Q: The target is a DUF5678 domain-containing protein from Planctomycetota.
Target sequence: MRKPDVTIRGTRHASAQEAIAQVSVSRDNHAIVVGGTYLSVAKAEAERLEASGIPFAYLCVRDGRIVTVPVHD
Starting nanobody: QVQLQESGGGLVQAGGSLRLSCAASGISISGRNMAWYRQTPGKQRERIAIILSDGTTNYVDSVKGRFTISRDDAKNTMYLQMNSLIPEDTAVYYCNLNVPSPNELRVFWGRGTQVTVSS
Structures and effects alike are computed, not measured: each effect reported here rests on the interface score of a structure prediction model. Trial 1 is I29V, in CDR1 of the nanobody, counting residues straight along its chain. What does I29 touch, and what does the replacement do?

A: The model finds no dependable placement for the starting nanobody, so no contact can be assigned to I29. The replacement trims a greasy side chain slightly and keeps it greasy. It is predicted to be deleterious, and I29 stays. V29 has no reliable placement either, so the contacts leave the result unexplained.

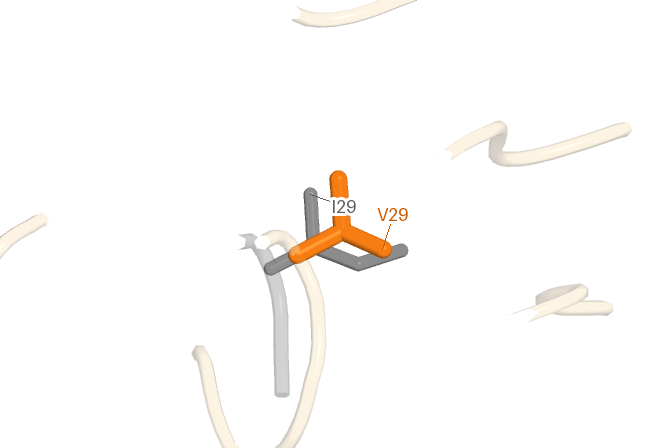
Close-up of I29V, with the old side chain gray, the new one orange and any target residues blue; none is close enough to be drawn here. The close-ups each come from a single predicted structure, whose polar contacts are dashed; the text counts only contacts that most of the models share.

Q: Trial 2 is I50V, the same kind of trim, this time in CDR2. What happens?

A: I50 also starts without a trustworthy set of contacts. The replacement is computed to be unfavorable, so the working design keeps I50. The valine version is no better placed, and nothing in the contacts says why it falls behind.

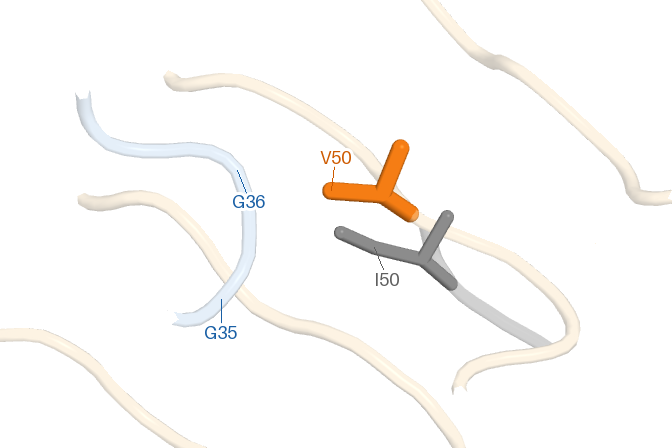
Close-up of I50V, with the target's G35 and G36.

Q: Trial 3 pairs S101G with R106K, both in CDR3. One removes a small polar side chain; the other swaps one positive charge for another. How does the pair fare?

A: Neither S101 nor R106 has a reliable contact beforehand. Together the replacements are predicted to be neutral, and they are not carried forward. The interface remains unresolved, so there are no contacts to interpret. With the charge kept at 106, a small effect is unsurprising, but the pair cannot show what each change does alone.

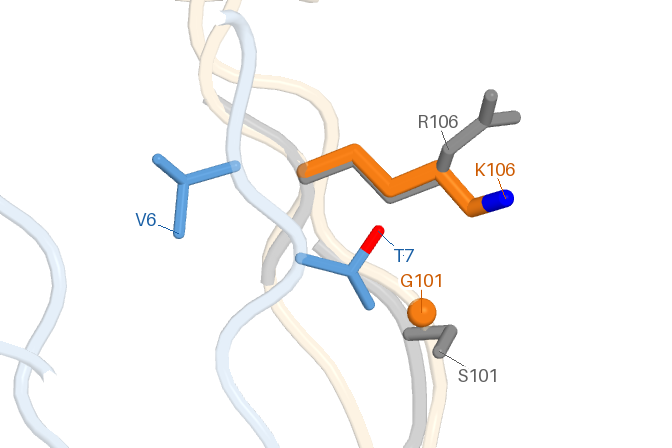
Close-up of S101G and R106K, with the target's V6 and T7.

Q: Trial 4 is P100S + N103T, again in CDR3. What do these two do?

A: Before the change, P100 and N103 have no contacts that can be trusted. The pair is predicted to boost binding by a large margin, and both replacements enter the working design. The model now commits to a placement. S100 hydrogen-bonds to the target's R12 through both its backbone and its side chain, while T103 pairs backbone to backbone with the target's G10. A likely contribution is that serine offers a backbone N-H and a hydroxyl, both of which proline lacks. The two replacements arrived together, so neither can claim the gain.

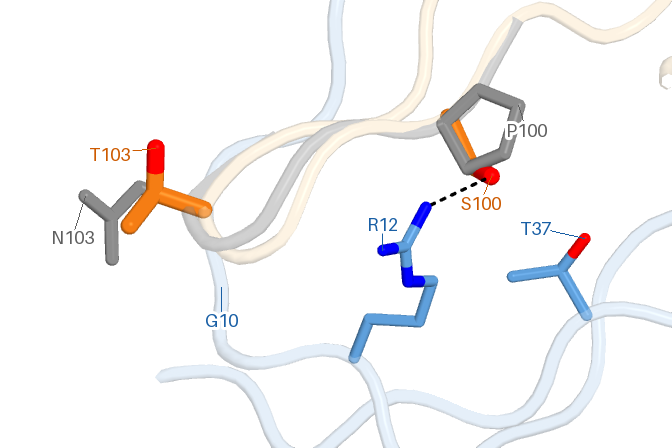
Close-up of P100S and N103T, with the target's G10, R12 and T37.

Q: Trial 5 tests N98P + S100I on that new working design. What is at stake at each position?

A: N98, early in CDR3, only grazes the target's V34 and G35. S100 holds R12 with the two kinds of hydrogen bond just described. The pair is computed to be strongly unfavorable, so N98 and S100 stay. The confident placement disappears. Isoleucine has no side-chain group to hydrogen-bond with R12, which probably hurts, though the proline at 98 may share the blame.

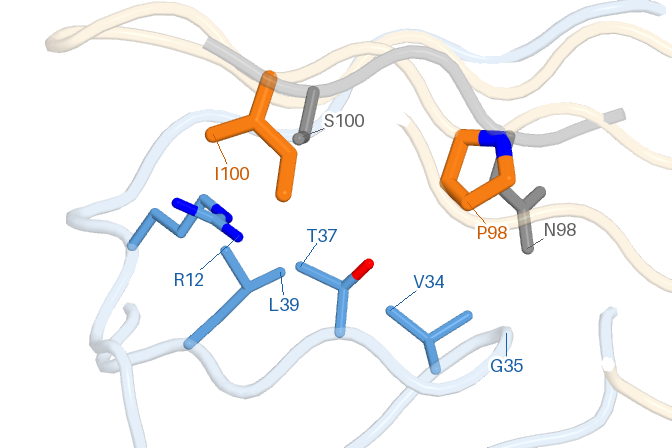
Close-up of N98P and S100I, with the target's R12, V34, G35, T37 and L39.

Q: Trial 6 is N98Y + L105R. What does L105 do before it is replaced?

A: L105 sits toward the end of CDR3. Its backbone pairs with that of the target's I8, and its side chain rests against I8, V34, T37 and L39, a largely greasy patch. N98 still makes only its light contact with V34 and G35. The pair is predicted to diminish binding severely and is dropped. No clear placement survives. Putting a positive charge where leucine met greasy side chains is the likeliest problem, but tyrosine at 98 changed at the same time.

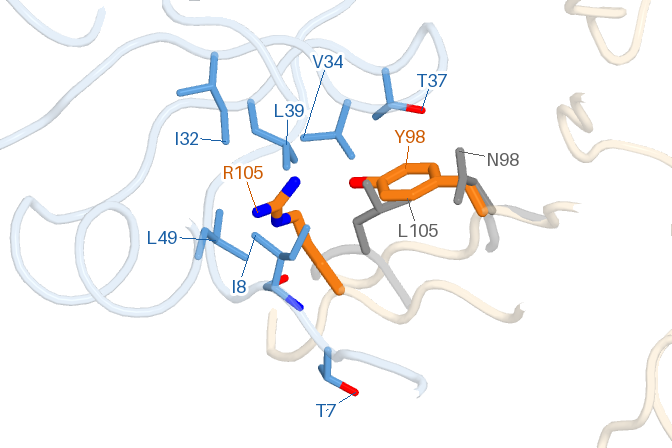
Close-up of N98Y and L105R laid onto the earlier design's pose, with the target's T7, I8, I32, V34, T37, L39 and L49.

Q: Trial 7 changes that leucine alone, with L105P. Proline is uncharged, so does the position accept it?

A: The contacts at stake are the same: backbone pairing with I8, and side-chain packing on I8, V34, T37 and L39. L105P is predicted to be strongly deleterious, and L105 remains. The model loses its confident placement. Proline has no backbone N-H to offer, which may disrupt the pairing with I8. This time a single replacement accounts for the whole effect.

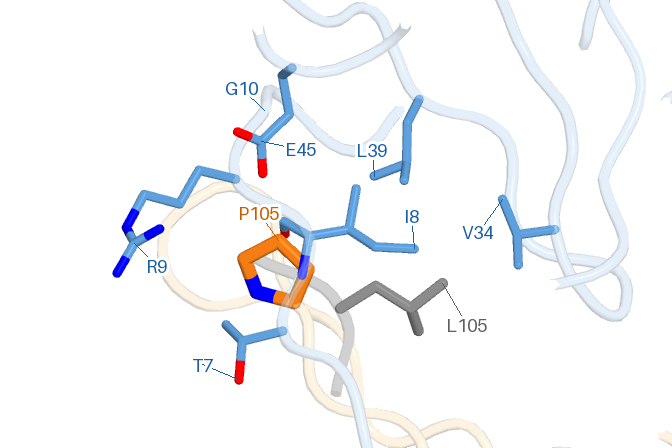
Close-up of L105P laid onto the earlier design's pose, with the target's T7, I8, R9, G10, V34, L39 and E45.

Q: Trial 8 is N98L + T103N. It puts a greasy side chain near V34 and G35 and restores the starting asparagine at 103. What follows?

A: N98 begins with its slight touch on V34 and G35, and T103 with its backbone pairing to G10. The pair is computed to be unfavorable, and neither replacement is kept. L98 does gain packing on V34 and G35, and N103 preserves the pairing with G10. Elsewhere, S100 packs on R12 but loses its backbone hydrogen bond there, and W109 no longer packs on the target's P55. Those losses may outweigh the added greasy contact.

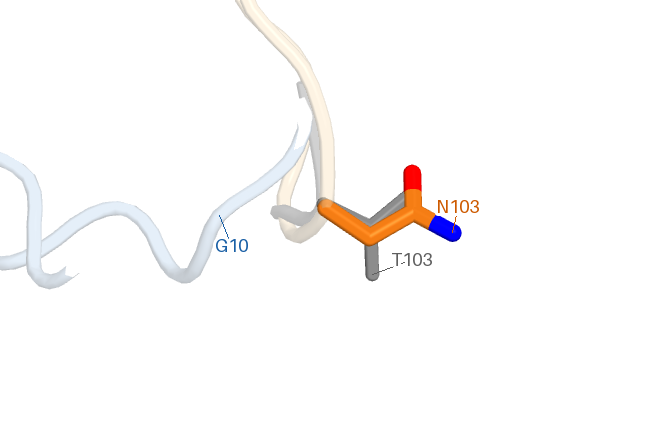
Close-up of T103N, with the target's G10.

Q: Trial 9 is S101W, a single large aromatic side chain in the middle of CDR3. What was serine doing there?

A: S101 makes only marginal contact with R12. Tryptophan is predicted to be strongly deleterious, and the working design keeps serine. Its arrival leaves the complex without a confident placement. Sheer bulk is the probable trouble, since the small residue it replaces had so little contact to lose.

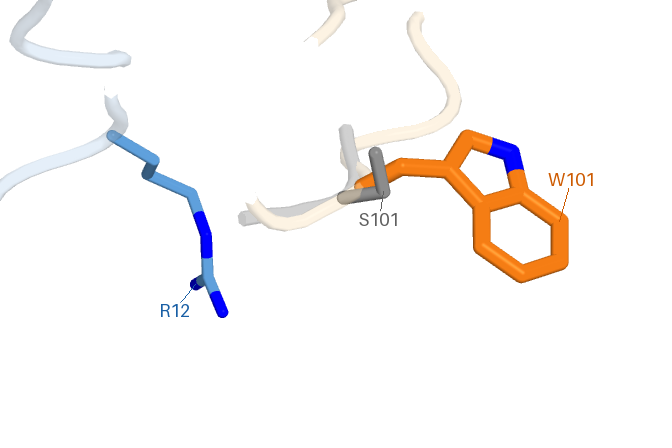
Close-up of S101W, with the target's R12.

Q: Trial 10 is I50V + L105M. Both new side chains are still greasy. Is that enough?

A: In the working design, I50 packs on the target's G35, while L105 has its pairing with I8 and its packing on I8, V34, T37 and L39. The pair is predicted to diminish binding, so both originals stay. V50 has no steady contact, and M105 keeps everything except L39. R47 gains a side-chain hydrogen bond to the backbone of G35, but N33 loses one there, and S100 loses its backbone bond to R12. Poorer greasy packing fits the result, with the share of each replacement unknown.

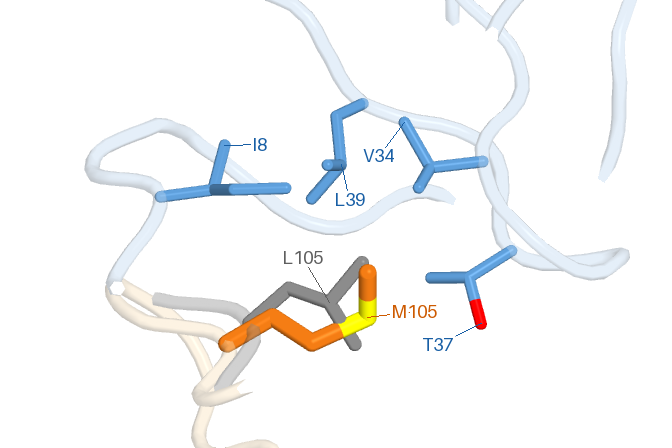
Close-up of L105M, with the target's I8, V34, T37 and L39.

Q: Trial 11 is L52I + L105K. What does L52 contribute?

A: L52, in CDR2, just reaches the target's G36. L105 again has the far larger set of contacts, with I8, V34, T37 and L39. The outcome is computed to be strongly unfavorable, and both leucines remain. No reliable placement is left. Lysine's positive charge suits that greasy patch poorly, which is the simplest inference, although L52I cannot be cleared by this trial.

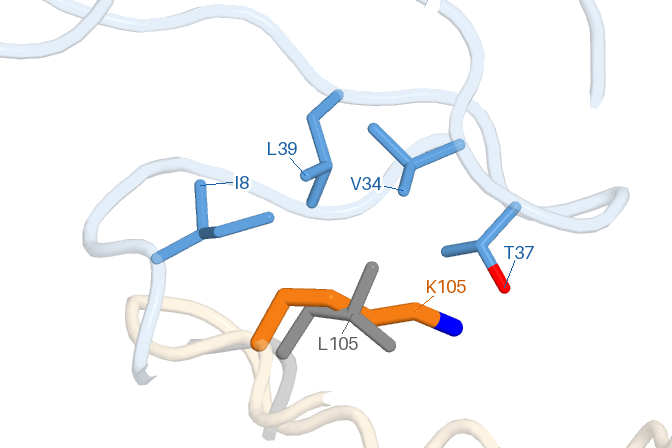
Close-up of L105K laid onto the earlier design's pose, with the target's I8, V34, T37 and L39.

Q: Trial 12 is L105N alone: polar but uncharged. How does it compare with the leucine?

A: The leucine's pairing with I8 and its packing on I8, V34, T37 and L39 are once more what is at risk. Asparagine is predicted to be deleterious, again by a wide margin, so L105 stays. The confident placement is gone. Polarity without charge seems to be enough to spoil this greasy contact.

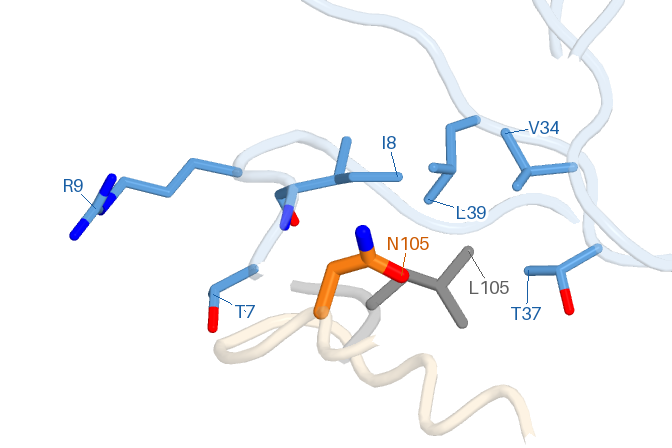
Close-up of L105N laid onto the earlier design's pose, with the target's T7, I8, R9, V34, T37 and L39.

Q: Trial 13 is S100T + P102D. Threonine keeps a hydroxyl, and aspartate brings a negative charge near R12. What becomes of the contacts?

A: S100 starts with its backbone and side-chain hydrogen bonds to R12, and P102 pairs with R12 backbone to backbone. The pair is predicted to be deleterious and is not adopted. T100 still hydrogen-bonds to R12 and packs on R12 and T37, but its backbone bond is missing. D102 keeps the backbone pairing and shows no salt bridge. L105 also loses T37, and W109 loses P55. The extra bulk at 100 may have shifted the fit, but the pair cannot settle that.

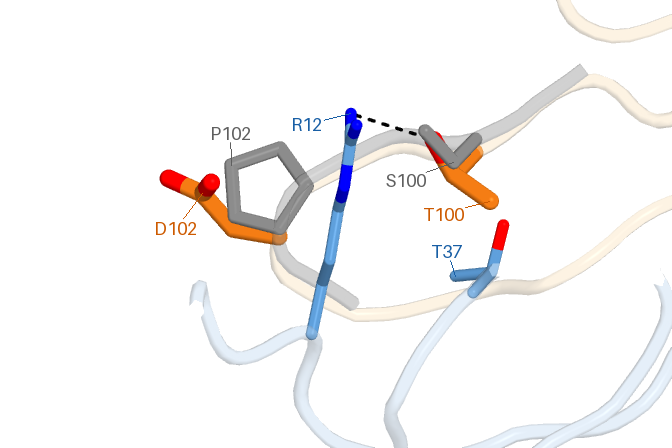
Close-up of S100T and P102D, with the target's R12 and T37.

Q: Trial 14 is S101A + T103A, which strips a hydroxyl from each position. Are those hydroxyls needed?

A: S101 merely skims R12, and T103's listed bond to G10 runs through its backbone. The pair is computed to be strongly unfavorable, and both originals stay. The model no longer settles on a placement. Alanine could in principle make the same backbone bond, so the contacts don't explain the size of the loss or say which position matters more.

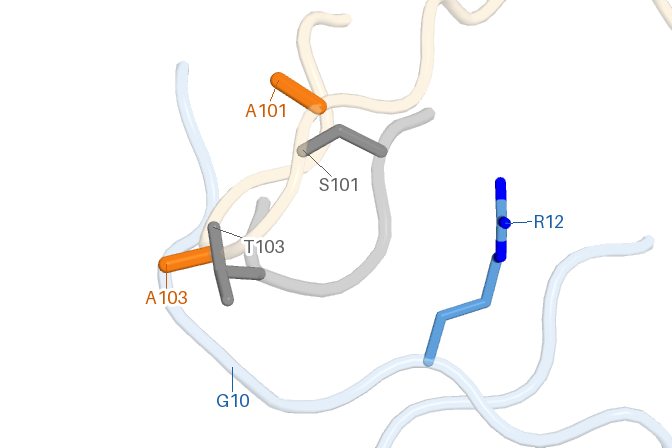
Close-up of S101A and T103A, with the target's G10 and R12.

Q: Trial 15 is V99A + S101T. It shrinks one CDR3 side chain and slightly enlarges another. What is the effect?

A: V99 has no steady contact with the target, and S101 has only its faint one with R12. The pair is predicted to be beneficial, so A99 and T101 join S100 and T103 in the working design. Neither position gains a notable contact: A99 still has none, and T101 touches R12 as lightly as serine did. Q44 even stops packing on the target's H72. The improvement therefore has no visible cause at the interface, and the two replacements cannot be separated.

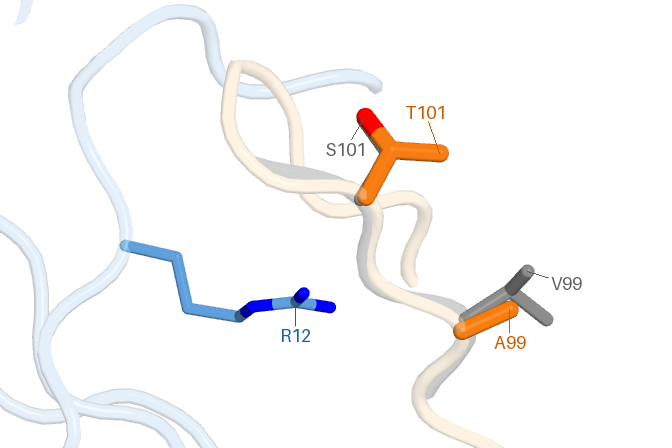
Close-up of V99A and S101T, with the target's R12.

Q: Trial 16 is N33M + T103N. What does N33 do in CDR1?

A: Its side chain hydrogen-bonds to the backbone of the target's G35, while T103 has its backbone pairing with G10. The pair is predicted to diminish binding greatly, and N33 and T103 are retained. The confident placement is lost. Methionine lacks the amide that asparagine uses for its hydrogen bond, a plausible reason for much of the damage, though T103N is also present.

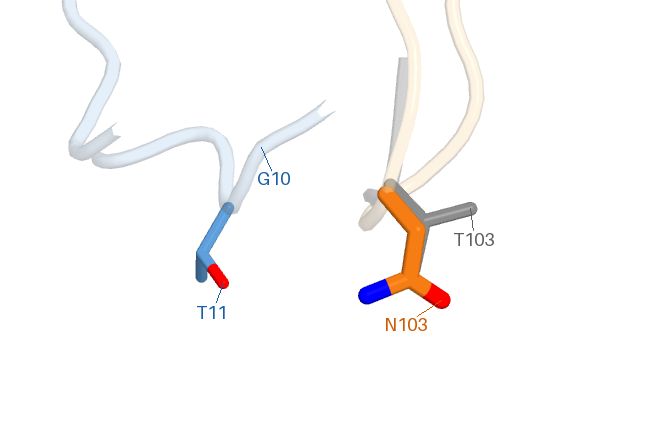
Close-up of T103N, with the target's G10 and T11.

Q: Trial 17 is V107L, a slightly larger greasy residue near the end of CDR3. What can it reach?

A: V107 pairs backbone to backbone with the target's V6. The replacement is computed to be strongly unfavorable, so valine stays. Yet L107 keeps that pairing and adds packing on I8 and V34, while W109 loses its contact with P55. The larger side chain may disturb its surroundings, but the contacts only partly account for so large a drop.

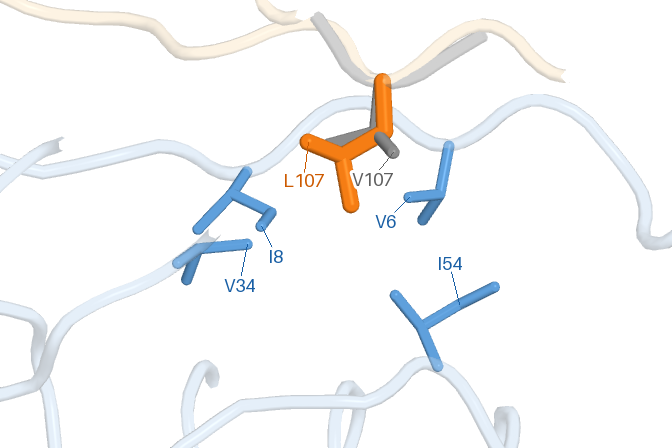
Close-up of V107L, with the target's V6, I8, V34 and I54.

Q: Trial 18 is E104D, which keeps the negative charge on a shorter side chain. Does length matter here?

A: E104, in CDR3, packs on the target's T7. Aspartate is predicted to be deleterious by a large margin, and E104 remains. No dependable placement is left. Since the charge is unchanged, the shorter reach is the likely reason.

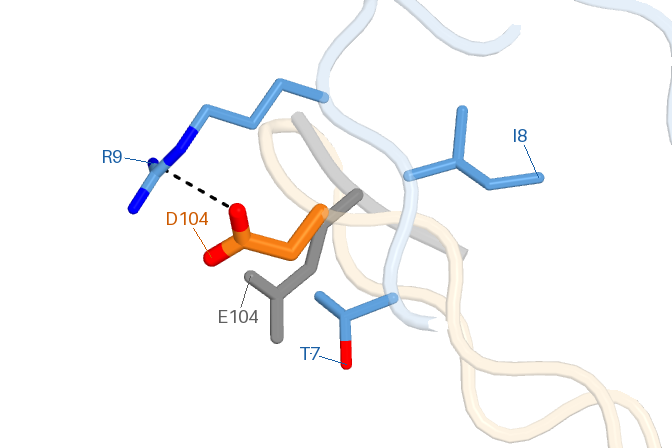
Close-up of E104D, with the target's T7, I8 and R9.

Q: Trial 19 returns to I29V, now on the working design with S100, T103, A99 and T101. What does it do in this setting?

A: I29 has no steady contact with the target. The replacement is predicted to be beneficial, and V29 is carried forward. V29 touches nothing steadily either. Nearby in CDR1, N33 gains a hydrogen bond to the target's T37, while I50 gives up its packing on G35. Any benefit from V29 is presumably indirect, and how it arises is unclear.

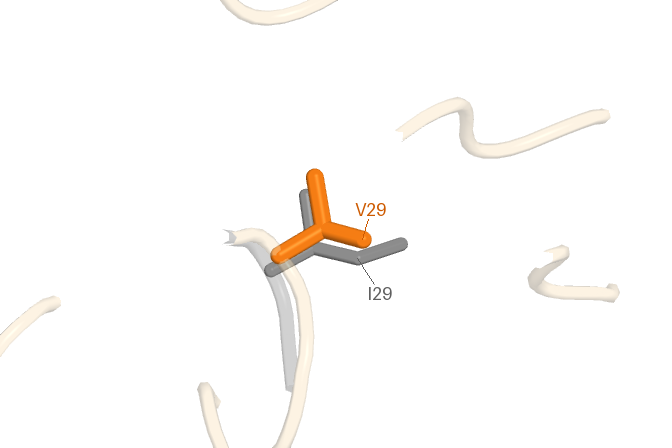
Close-up of I29V in the later working design, with no target residue close enough to be drawn.

Q: Where does that leave the sequence?

A: The overall best is the design from trial 19, which combines I29V, V99A, P100S, S101T and N103T. It is predicted to be far better than the start, with a confident interface.
Final nanobody: QVQLQESGGGLVQAGGSLRLSCAASGISVSGRNMAWYRQTPGKQRERIAIILSDGTTNYVDSVKGRFTISRDDAKNTMYLQMNSLIPEDTAVYYCNLNASTPTELRVFWGRGTQVTVSS

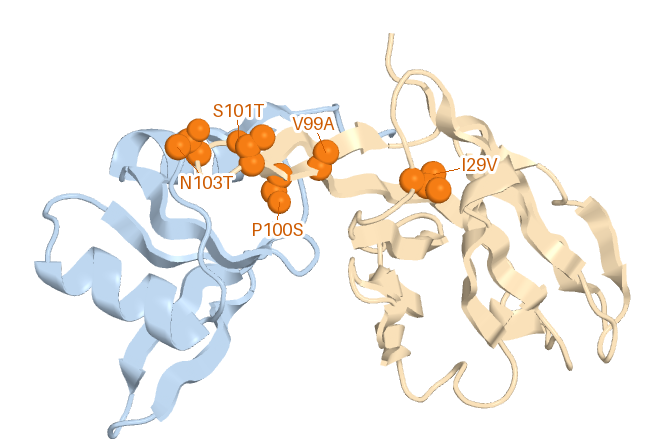
The whole final complex, with the target pale blue, the binder pale orange and the side chains that differ from the start as orange spheres.

Q: What, then, does this target want from a binder?

A: The predictions favor a CDR3 that lies along the target from V6 to R12, with backbone pairing from V107, L105, T103 and P102. Within it, L105 fills the greasy patch of I8, V34, T37 and L39. Proline and asparagine each fail there alone; arginine, lysine and methionine also do worse, but in pairs. Leucine is the choice to keep.

Position 104 favors glutamate, which packs on T7 and forms a salt bridge with R9 in the final model; aspartate appears too short. Position 107 favors valine over leucine. At 100, a small polar serine suits R12, while isoleucine and threonine fare worse in pairs. Position 101 should avoid tryptophan's bulk; threonine is promising but was tested only beside V99A. Threonine at 103 also looks sound, though its alternatives were never tested alone.

In CDR1, N33 supplies an amide that bonds to the backbone of G35 and G36 and to T37, so a polar side chain of that kind is worth keeping. Position 29 depends on context: valine hurts the start but helps later. I50V does worse both alone and in a pair, so isoleucine is the safer choice.

Around P55, the aromatic Y37 and W109 provide packing, and W109 also reaches K3, P4 and D5. Neither was varied, so keeping them is a cautious inference. R111 lies near the target's R2, a like-charge contact that might be improved, but no trial tests it.